# Reshaping a nanobody against a Cohnella DUF2087 protein

The target is a DUF2087 domain-containing protein from Cohnella, possibly a single domain of it, and the binder is a nanobody.

Target sequence: MNKFEERFPVTDRERSDLIQRFFPKGPDGPLSHIPKKEKRKLVVLRHLADTFEPGKRYTEKEVNEALKARFEDHATLRRNLIDYRFMDREPNGSHYWLRTTDAAERGEPERG

Starting nanobody: EVQLVESGGGLVQAGGSLRLSCVASGITKNAIHYAWYRQPPGNERDWVATIERGLTFYADSVKGRFTVSRDNAKNTLYLQMNSLEPEDTATYYCWDRKKGIWGQGTLVTVSS

Predicted structure:
Amino acid sequence: MNKFEERFPVTDRERSDLIQRFFPKGPDGPLSHIPKKEKRKLVVLRHLADTFEPGKRYTEKEVNEALKARFEDHATLRRNLIDYRFMDREPNGSHYWLRTTDAAERGEPERG
Amino acid sequence: EVQLVESGGGLVQAGGSLRLSCVASGITKNAIHYAWYRQPPGNERDWVATIERGLTFYADSVKGRFTVSRDNAKNTLYLQMNSLEPEDTATYYCWDRKKGIWGQGTLVTVSS
């Protein structure tokens, strides 16, 4: 759970209801629209991020192909995944990967 | 080699019930994300139900009538179909998201 998600705790029931609402053709099918409310957007983005493998590096093309199957404006999804800290990328955009935790981003584990 | 084998299809009167099974053969199928799809005659494959990490999701057309479940000890996915209607007539497929593989399908025909 990242820092944005910590501000909006979600029960399993709420998550399930939102996924069914925004993916009406199934959890692996198309997204109907990007939610405006931040709580709902975070649930949708987490669900989309979970389809990527931890520890795997993707090219931008591979990310685009995965997201095109979910939503026509895949570039907005890709930008949101970065901005809301579900994924990270090299500064030049050559490769993308799932973020693990905010602690890993801060260069920890050096604390005592 | 991993294979999915559906069974339990057949002819049933409207209002009846059937239980479909999908057995995963091959080495360990504790993953994770299985779905049922169906293809009505002359139509495209439509999503029916998904089980993912203990959460269940259903297409609106089957909510309250169908139940997806899993027996991990038998590597078997089930679809309990109650209150069947002629519109449920289709070839039913199970799908493993992680492997990207489909079963061969089992035909369900709901008469009258």
């Amino acid at each position: 759970m990242n820092k944005f998600e910590e501000r909006f705790p979600v029960t399993d029931r709420e998550r399930s209801d939102l996924i069914q609402r925004f993916f009406p053709k199934g959890p692996d099918g198309p997204l109907s629209h990007i939610p405006k409310k931040e709580k709902r957007k975070l649930v949708v983005l987490r669900h989309l991020a979970d389809t990527f493998e931890p520890g795997k590096r993707y090219t931008e093309k591979e990310v685009n192909e995965a997201l095109k199957a979910r939503f026509e404006d895949h570039a907005t999804l890709r930008r949101n995944l970065i901005d809301y800290r579900f994924m990270d990328r090299e500064p030049n955009g050559s490769h993308y990967w799932l973020r693990t935790t905010d602690a890993a981003e801060r260069g920890e584990p050096e604390r005592g | 080699e991993v294979q999915l084998v559906e069974s339990g299809g057949g002819l049933v009167q409207a209002g009846g019930s059937l239980r479909l099974s999908c057995v995963a053969s091959g080495i360990t199928k504790n993953a994770i994300h299985y779905a049922w799809y169906r293809q009505p005659p002359g139509n495209e494959r439509d999503w029916v139900a998904t089980i993912e990490r203990g959460l269940t999701f259903y297409a609106d057309s089957v909510k309250g009538r169908f139940t997806v479940s899993r027996d991990n000890a038998k590597n078997t996915l089930y679809l309990q179909m109650n209150s069947l209607e002629p519109e449920d007539t289709a070839t039913y497929y199970c799908w493993d998201r992680k492997k990207g593989i489909w079963g061969q399908g089992t035909l369900v025909t709901v008469s009258s």

The starting site spans a target helix carrying Ser16, Ile19 and Gln20 and a loop carrying Gly26, Pro27 and Asp28. The nanobody's Phe57, in CDR2, lies across the helix and Pro27, while its Trp47 and Thr50 also rest on that proline. From CDR3, Trp95 and Arg97 meet target Asp28. Numbering is sequential along each chain, not by an antibody scheme.

All structures and outcomes here are computed, and none has been confirmed by experiment.

## Round 1: K29F, A31R and G54N

Lys29 and Ala31 in CDR1 and Gly54 in CDR2 have no steady contact with the target. With all three replaced, the design scores about level with the start, which is retained. Asn54 hydrogen-bonds to target Asp12 with no evident net gain, and Phe29 and Arg31 find no lasting partner.

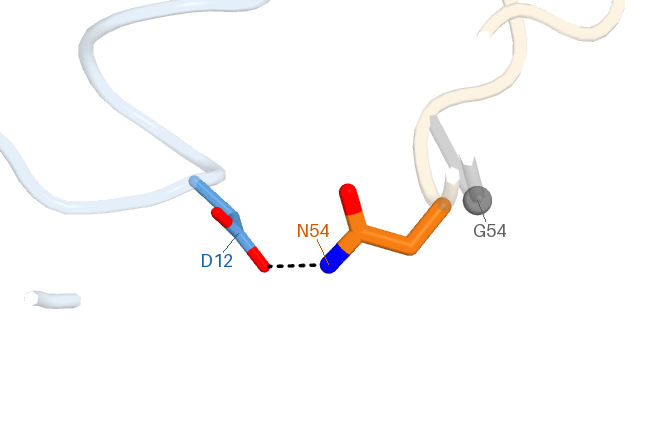
G54N beside target Asp12, with the old binder laid onto the new pose, the old side chain gray, the new one orange and the target blue. These views use one predicted model apiece and draw its polar contacts as dashes; the text goes by what most predictions agree on, which may be fewer bonds.

## Round 2: K29F, A31R and K99R

The same CDR1 changes now accompany a replacement of Lys99, a CDR3 residue that also lacks a steady partner. The modelled interface improves, and all three are carried forward.

Of the new residues, only Arg31 even grazes the target, at Glu108. The gains appear elsewhere: binder Ile32, His33 and Leu55 settle against target Asp50, Asp28 and Arg15, respectively. The effect may be indirect, and no single change can be credited.

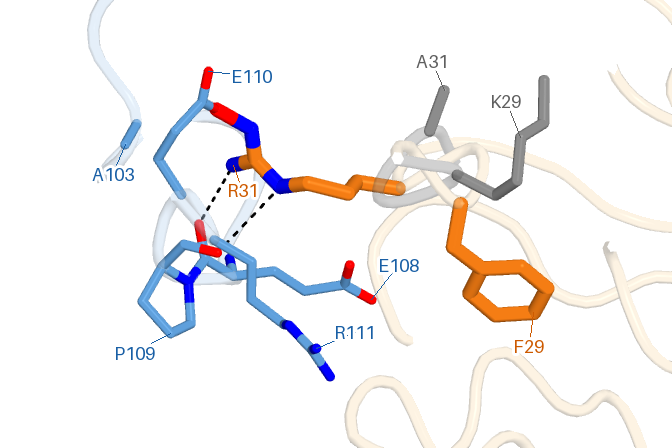
A31R and K29F with target Ala103 and Glu108 through Arg111, the old binder laid onto the new pose.

## Round 3: H33N and G54N

His33 in CDR1 lies against target Asp28 and hydrogen-bonds to it, while Gly54 has no partner. This pair scores above the best design so far and is kept.

Asn33 bonds instead to the backbone of target Asp50, in a second helix. Asn54 only brushes target Asp12, and binder Trp95 leaves Asp28. A small amide may suit that backbone well, though the changes are not separated.

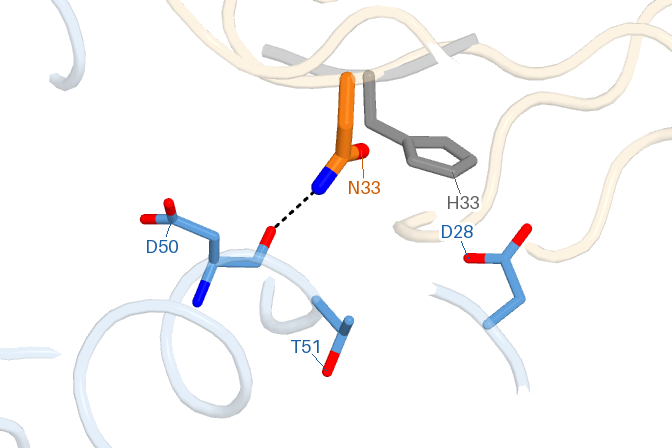
H33N with target Asp28, Asp50 and Thr51.

## Round 4: I32A

Ile32 in CDR1 rests against target Asp50. With alanine here, the nanobody is far less likely to bind, by the model, so isoleucine stays.

Ala32 loses the contact and the pose shifts. Three hydrogen bonds go too: binder Asn33 to target Asp50, binder Tyr37 to target Asp28, and binder Glu52 to target His47. Isoleucine's bulk probably helps seat the surrounding polar groups.

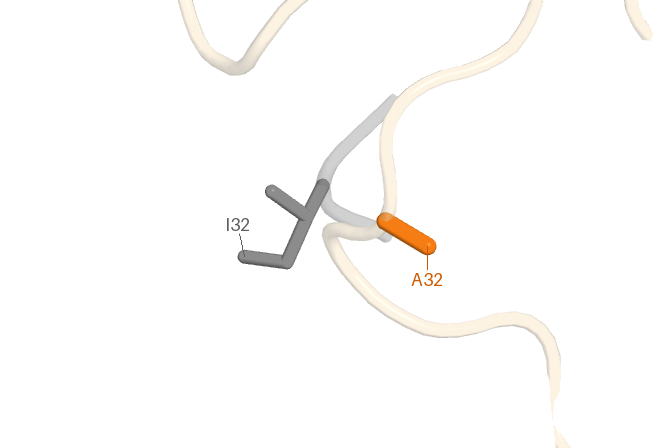
I32A, with the old binder laid onto the new pose.

## Round 5: R97S

At this stage, binder Arg97 leans on target Thr51, near the like-charged target Arg70. The serine variant scores far below the best design so far and is dropped.

Ser97 scarcely reaches target Asp28, and binder Ile32, Asn33 and Tyr37 lose their contacts. Any relief from repulsion seems outweighed by losing the long side chain.

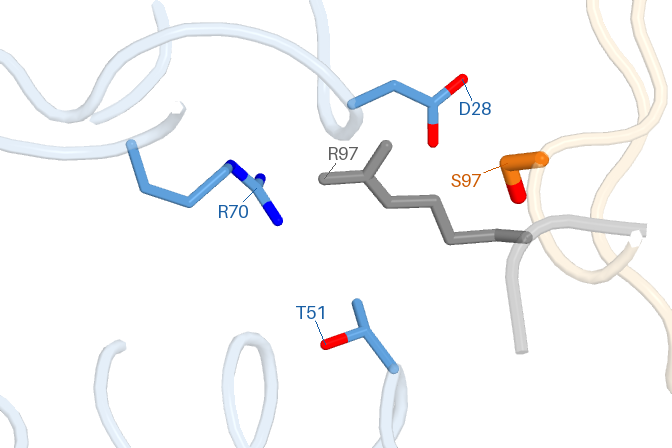
R97S with target Asp28, Thr51 and Arg70.

## Round 6: T50H, E52Y and R53Y

In CDR2, Thr50 touches target Pro27, Glu52 hydrogen-bonds to target His47, and Arg53 forms a salt bridge with target Asp50. The modelled interface deteriorates sharply, and the set is discarded.

No reliable pose emerges, so new contacts cannot be read. Three rings may crowd this surface while removing useful charges.

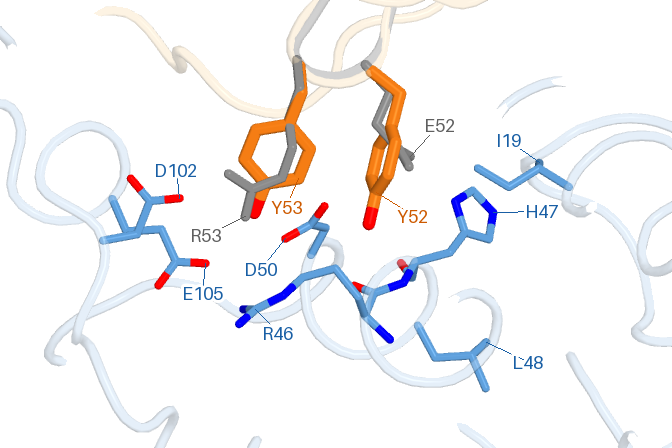
E52Y and R53Y laid onto the earlier design's pose, with nearby target residues including Arg46, His47, Asp50 and Glu105.

## Round 7: G100H

Gly100 in CDR3 makes no steady target contact. Histidine makes the nanobody more likely to bind, by the model, and is adopted.

His100 hydrogen-bonds to the backbone of target Thr51, and binder Lys98 gains a bond to the backbone of target Asp50. Binder Arg97 moves away from target Thr51 and Arg70. The new side chain plausibly anchors CDR3 in a more favorable arrangement.

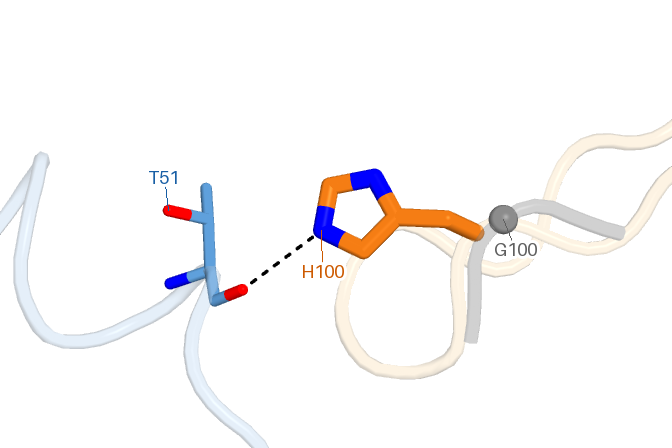
G100H with target Thr51.

## Round 8: R97H and R99F

Both CDR3 arginines now form salt bridges, Arg97 with target Asp28 and Arg99 with target Glu53. Replacing them puts the score far below the best design so far, so both remain.

His97 manages a hydrogen bond to Asp28, Phe99 has no steady partner, and the pose shifts. Losing two positive charges facing acidic residues is the likely cost.

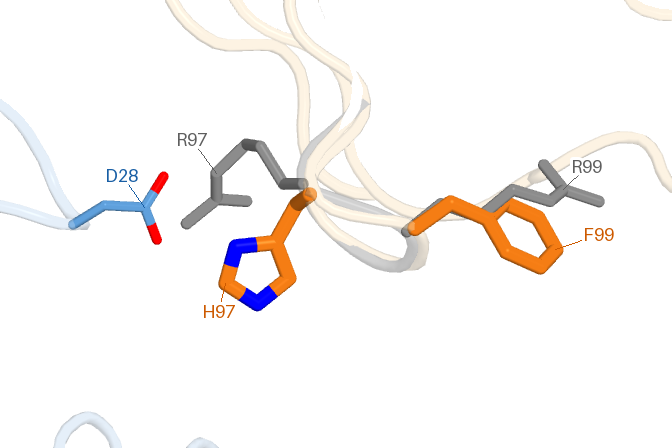
R97H and R99F with target Asp28, the old binder laid onto the new pose.

## Round 9: L55Y and K98Q

Leu55 in CDR2 covers target Asp12, Arg15 and Ser16. Lys98 in CDR3 bonds to the backbone of target Asp50 and Phe52 and rests against Pro54. The variant scores below the best design so far and is set aside.

Tyr55 loses Ser16. Gln98 keeps the Asp50 bond and adds a backbone pairing with target Glu53, but gives up the Phe52 bond and Pro54. Binder Arg53 also loses a salt bridge to target Glu105. Either change could be responsible.

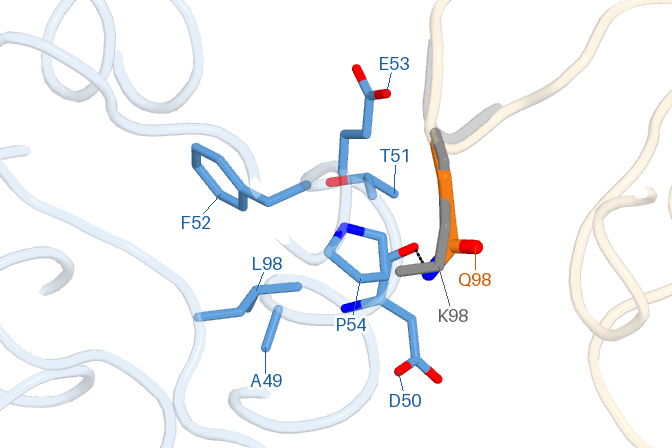
K98Q with target Ala49 through Pro54 and Leu98.

## Round 10: R97F

Binder Arg97, paired with target Asp28, becomes phenylalanine. By the model, binding is much less likely, and the change is rejected. The complex has no dependable pose, perhaps because a nonpolar ring offers the carboxylate neither charge nor a hydrogen-bond donor.

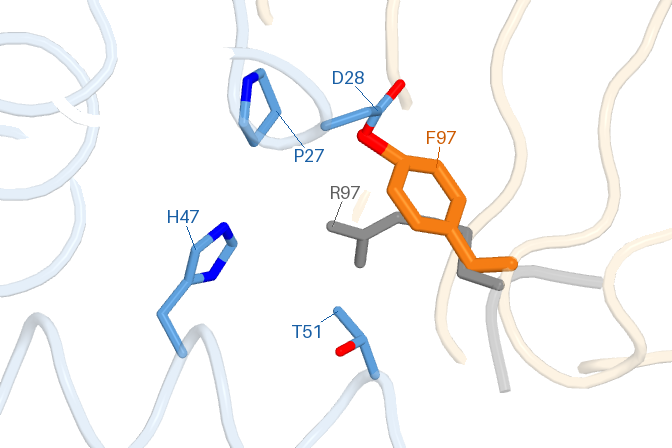
R97F with target Pro27, Asp28, His47 and Thr51.

## Round 11: E52D

Binder Glu52 hydrogen-bonds to target His47 while lying near the like-charged target Asp50. With aspartate, the modelled interface deteriorates greatly, so glutamate stays.

Asp52 hardly touches His47, and binder Ile32 and Tyr37 lose their contacts. The charge is unchanged and the side chain one carbon shorter, which suggests that reach matters.

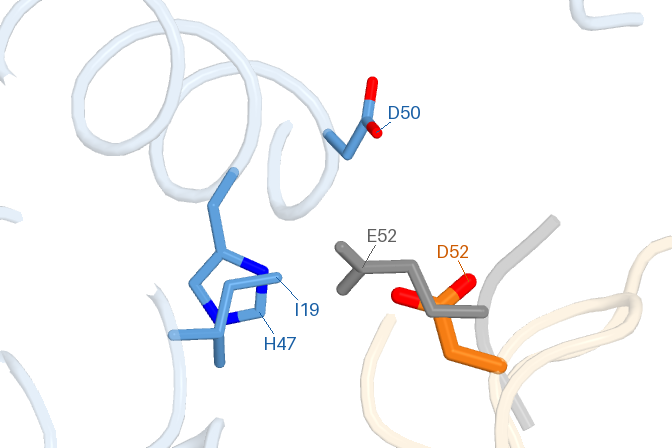
E52D with target Ile19, His47 and Asp50.

## Round 12: F57V

Binder Phe57 spans target Ser16, Ile19, Gln20 and Pro27. Valine scores far below it and is not kept.

Val57 misses Ile19, and the pose shifts, breaking the contacts of binder Ile32, Asn33 and Tyr37. Valine is probably too small to fill the space between helix and loop.

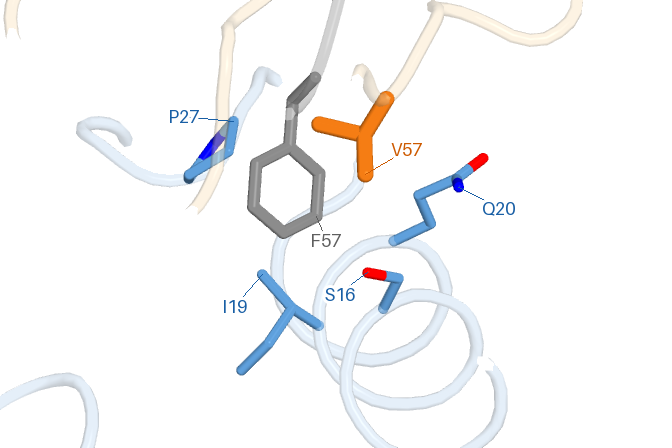
F57V with target Ser16, Ile19, Gln20 and Pro27.

## Round 13: F57I

Isoleucine takes the place of Phe57 against the same helix and proline. The model finds this variant far less likely to bind, and phenylalanine remains.

Ile57 reaches target Ile19 but loses Pro27, and the pose moves. Each branched replacement covers only part of the patch, so the ring's breadth seems to count beyond hydrophobicity alone.

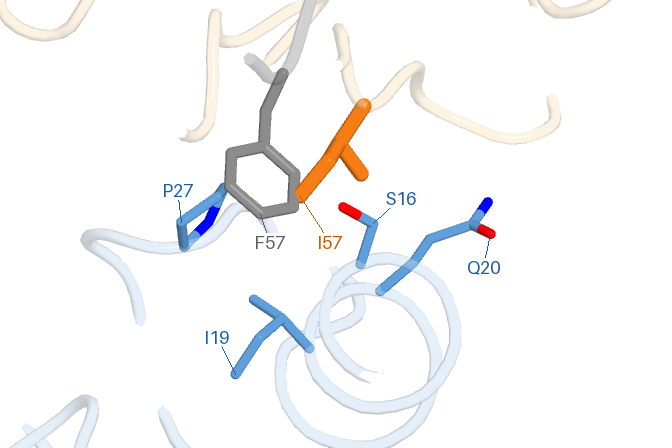
F57I with target Ser16, Ile19, Gln20 and Pro27.

## Round 14: N33F, R53K and L55F

Binder Asn33 bonds to the backbone of target Asp50, binder Arg53 bridges target Asp50 and Glu105, and binder Leu55 covers the first helix. The modelled interface deteriorates severely, and none of the changes is kept.

In the shifted pose, Phe33 and Lys53 have no steady contacts and Phe55 loses target Arg15. Phenylalanine cannot replace an amide's hydrogen bond, and lysine may span two acids poorly, but the individual costs are unknown.

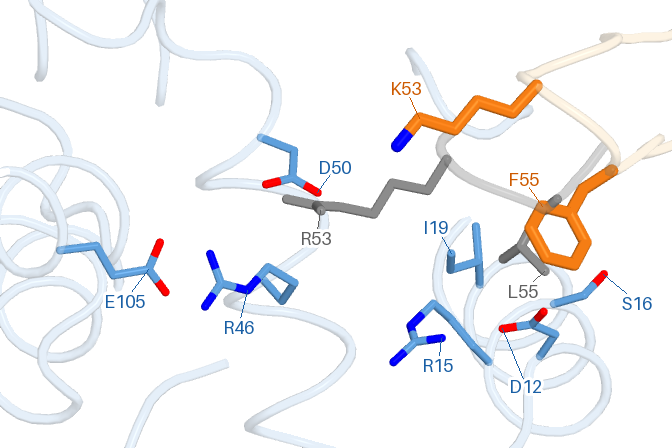
L55F and R53K with nearby target residues including Asp12, Arg15, Ser16, Asp50 and Glu105.

## Round 15: R97H

Histidine alone now replaces binder Arg97, the salt-bridge partner of target Asp28. The design scores far below the best design so far and is dropped.

His97 still touches and hydrogen-bonds to Asp28, yet the pose shifts and binder Ile32, Asn33 and Glu52 lose their holds on the second helix. This change is thus costly even without R99F, probably because histidine is shorter and mostly uncharged.

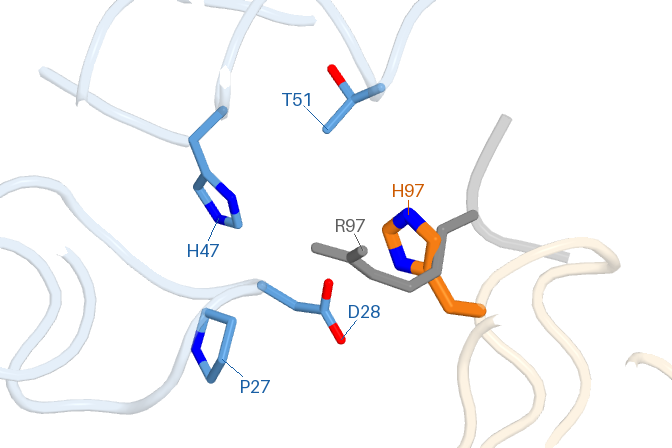
R97H with target Pro27, Asp28, His47 and Thr51.

## Round 16: R99N and H100N

In CDR3, Arg99 pairs with target Glu53 and His100 bonds to the backbone of target Thr51. Two asparagines make binding far less likely, by the model, so neither is adopted.

Both lack steady contacts, and the nanobody shifts. These short, neutral side chains apparently cannot maintain CDR3's grip, though their effects are not separated.

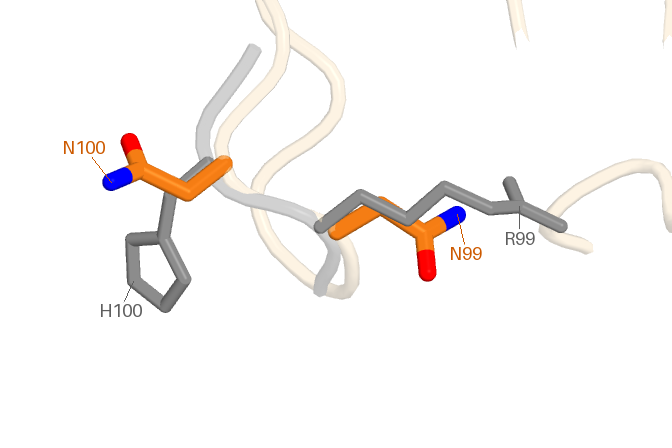
R99N and H100N, with the old binder laid onto the new pose.

## Round 17: R53E

Binder Arg53 links target Asp50 and Glu105, despite the nearby positive charge of target Arg46. Reversing its charge makes the modelled interface deteriorate steeply, and arginine is retained.

Glu53 on the binder finds no steady partner, and binder Ile32, Asn33 and Tyr37 let go. Repulsion from the two acids likely outweighs any attraction to Arg46.

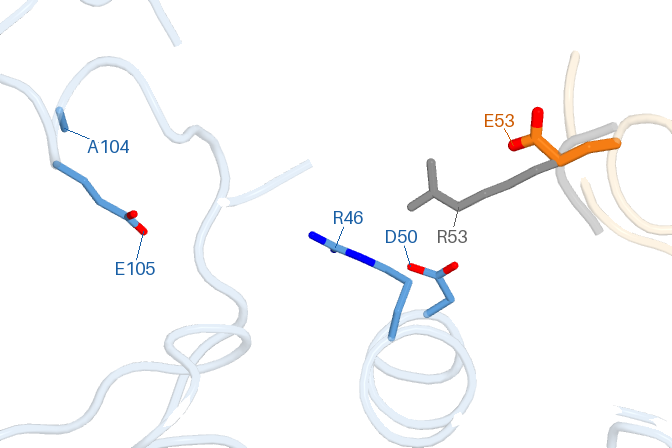
R53E with target Arg46, Asp50, Ala104 and Glu105.

## Round 18: R97G

Glycine removes the binder Arg97 side chain that pairs with target Asp28. The score falls far below the best design so far, and the change is rejected.

Gly97 makes no steady contact and the pose shifts. Serine, phenylalanine, histidine and glycine all fare poorly here, consistent with a need for length and positive charge together.

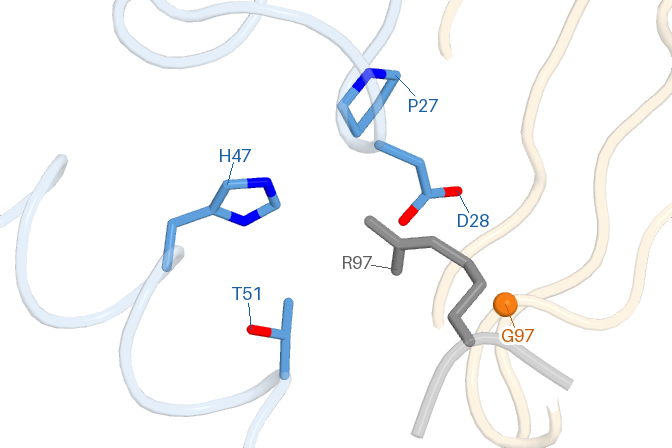
R97G with target Pro27, Asp28, His47 and Thr51.

## The resulting design

The best design overall comes from round 7 and carries K29F, A31R, H33N, G54N, K99R and G100H. It scores far above the start, and its interface is predicted with confidence.

Final nanobody: EVQLVESGGGLVQAGGSLRLSCVASGITFNRINYAWYRQPPGNERDWVATIERNLTFYADSVKGRFTVSRDNAKNTLYLQMNSLEPEDTATYYCWDRKRHIWGQGTLVTVSS

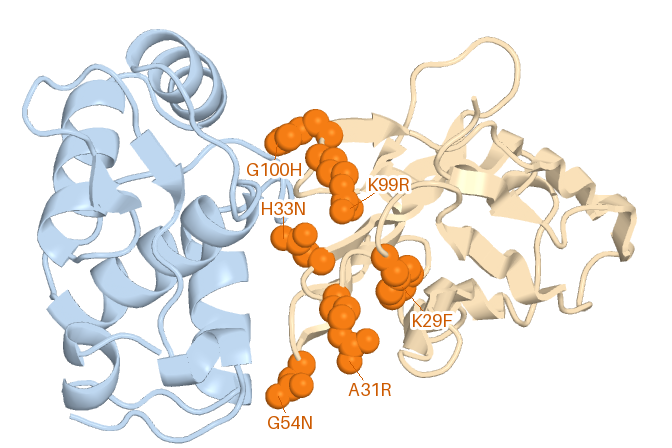
The whole final complex, with the target pale blue, the binder pale orange and side chains that differ from the start as orange spheres.

## What this target wants from a binder

The predictions favor a broad aromatic ring at binder position 57, spanning target Ile19 and Pro27, with binder Trp47 and Thr50 also on the proline and Leu55 along the first helix. They favor arginines facing the target's acids: binder Arg97 at Asp28, Arg53 at Asp50 and Glu105, and, with less direct evidence, Arg99 at Glu53.

Around the second helix, the preferred design places binder Ile32 against target Asp50 and a full-length glutamate at binder position 52 against target His47. Binder Asn33, Lys98 and His100 hydrogen-bond to the target backbone from Asp50 to Phe52, while framework Tyr37 bonds to target Asp28.

The predictions disfavor shortening binder residues 32, 52 or 57, replacing Arg97, reversing the charge at 53, or loading CDR2 with several new rings at once. Such changes tend to cost contacts well beyond the altered residue, so a replacement is best judged by what happens across the whole modelled interface.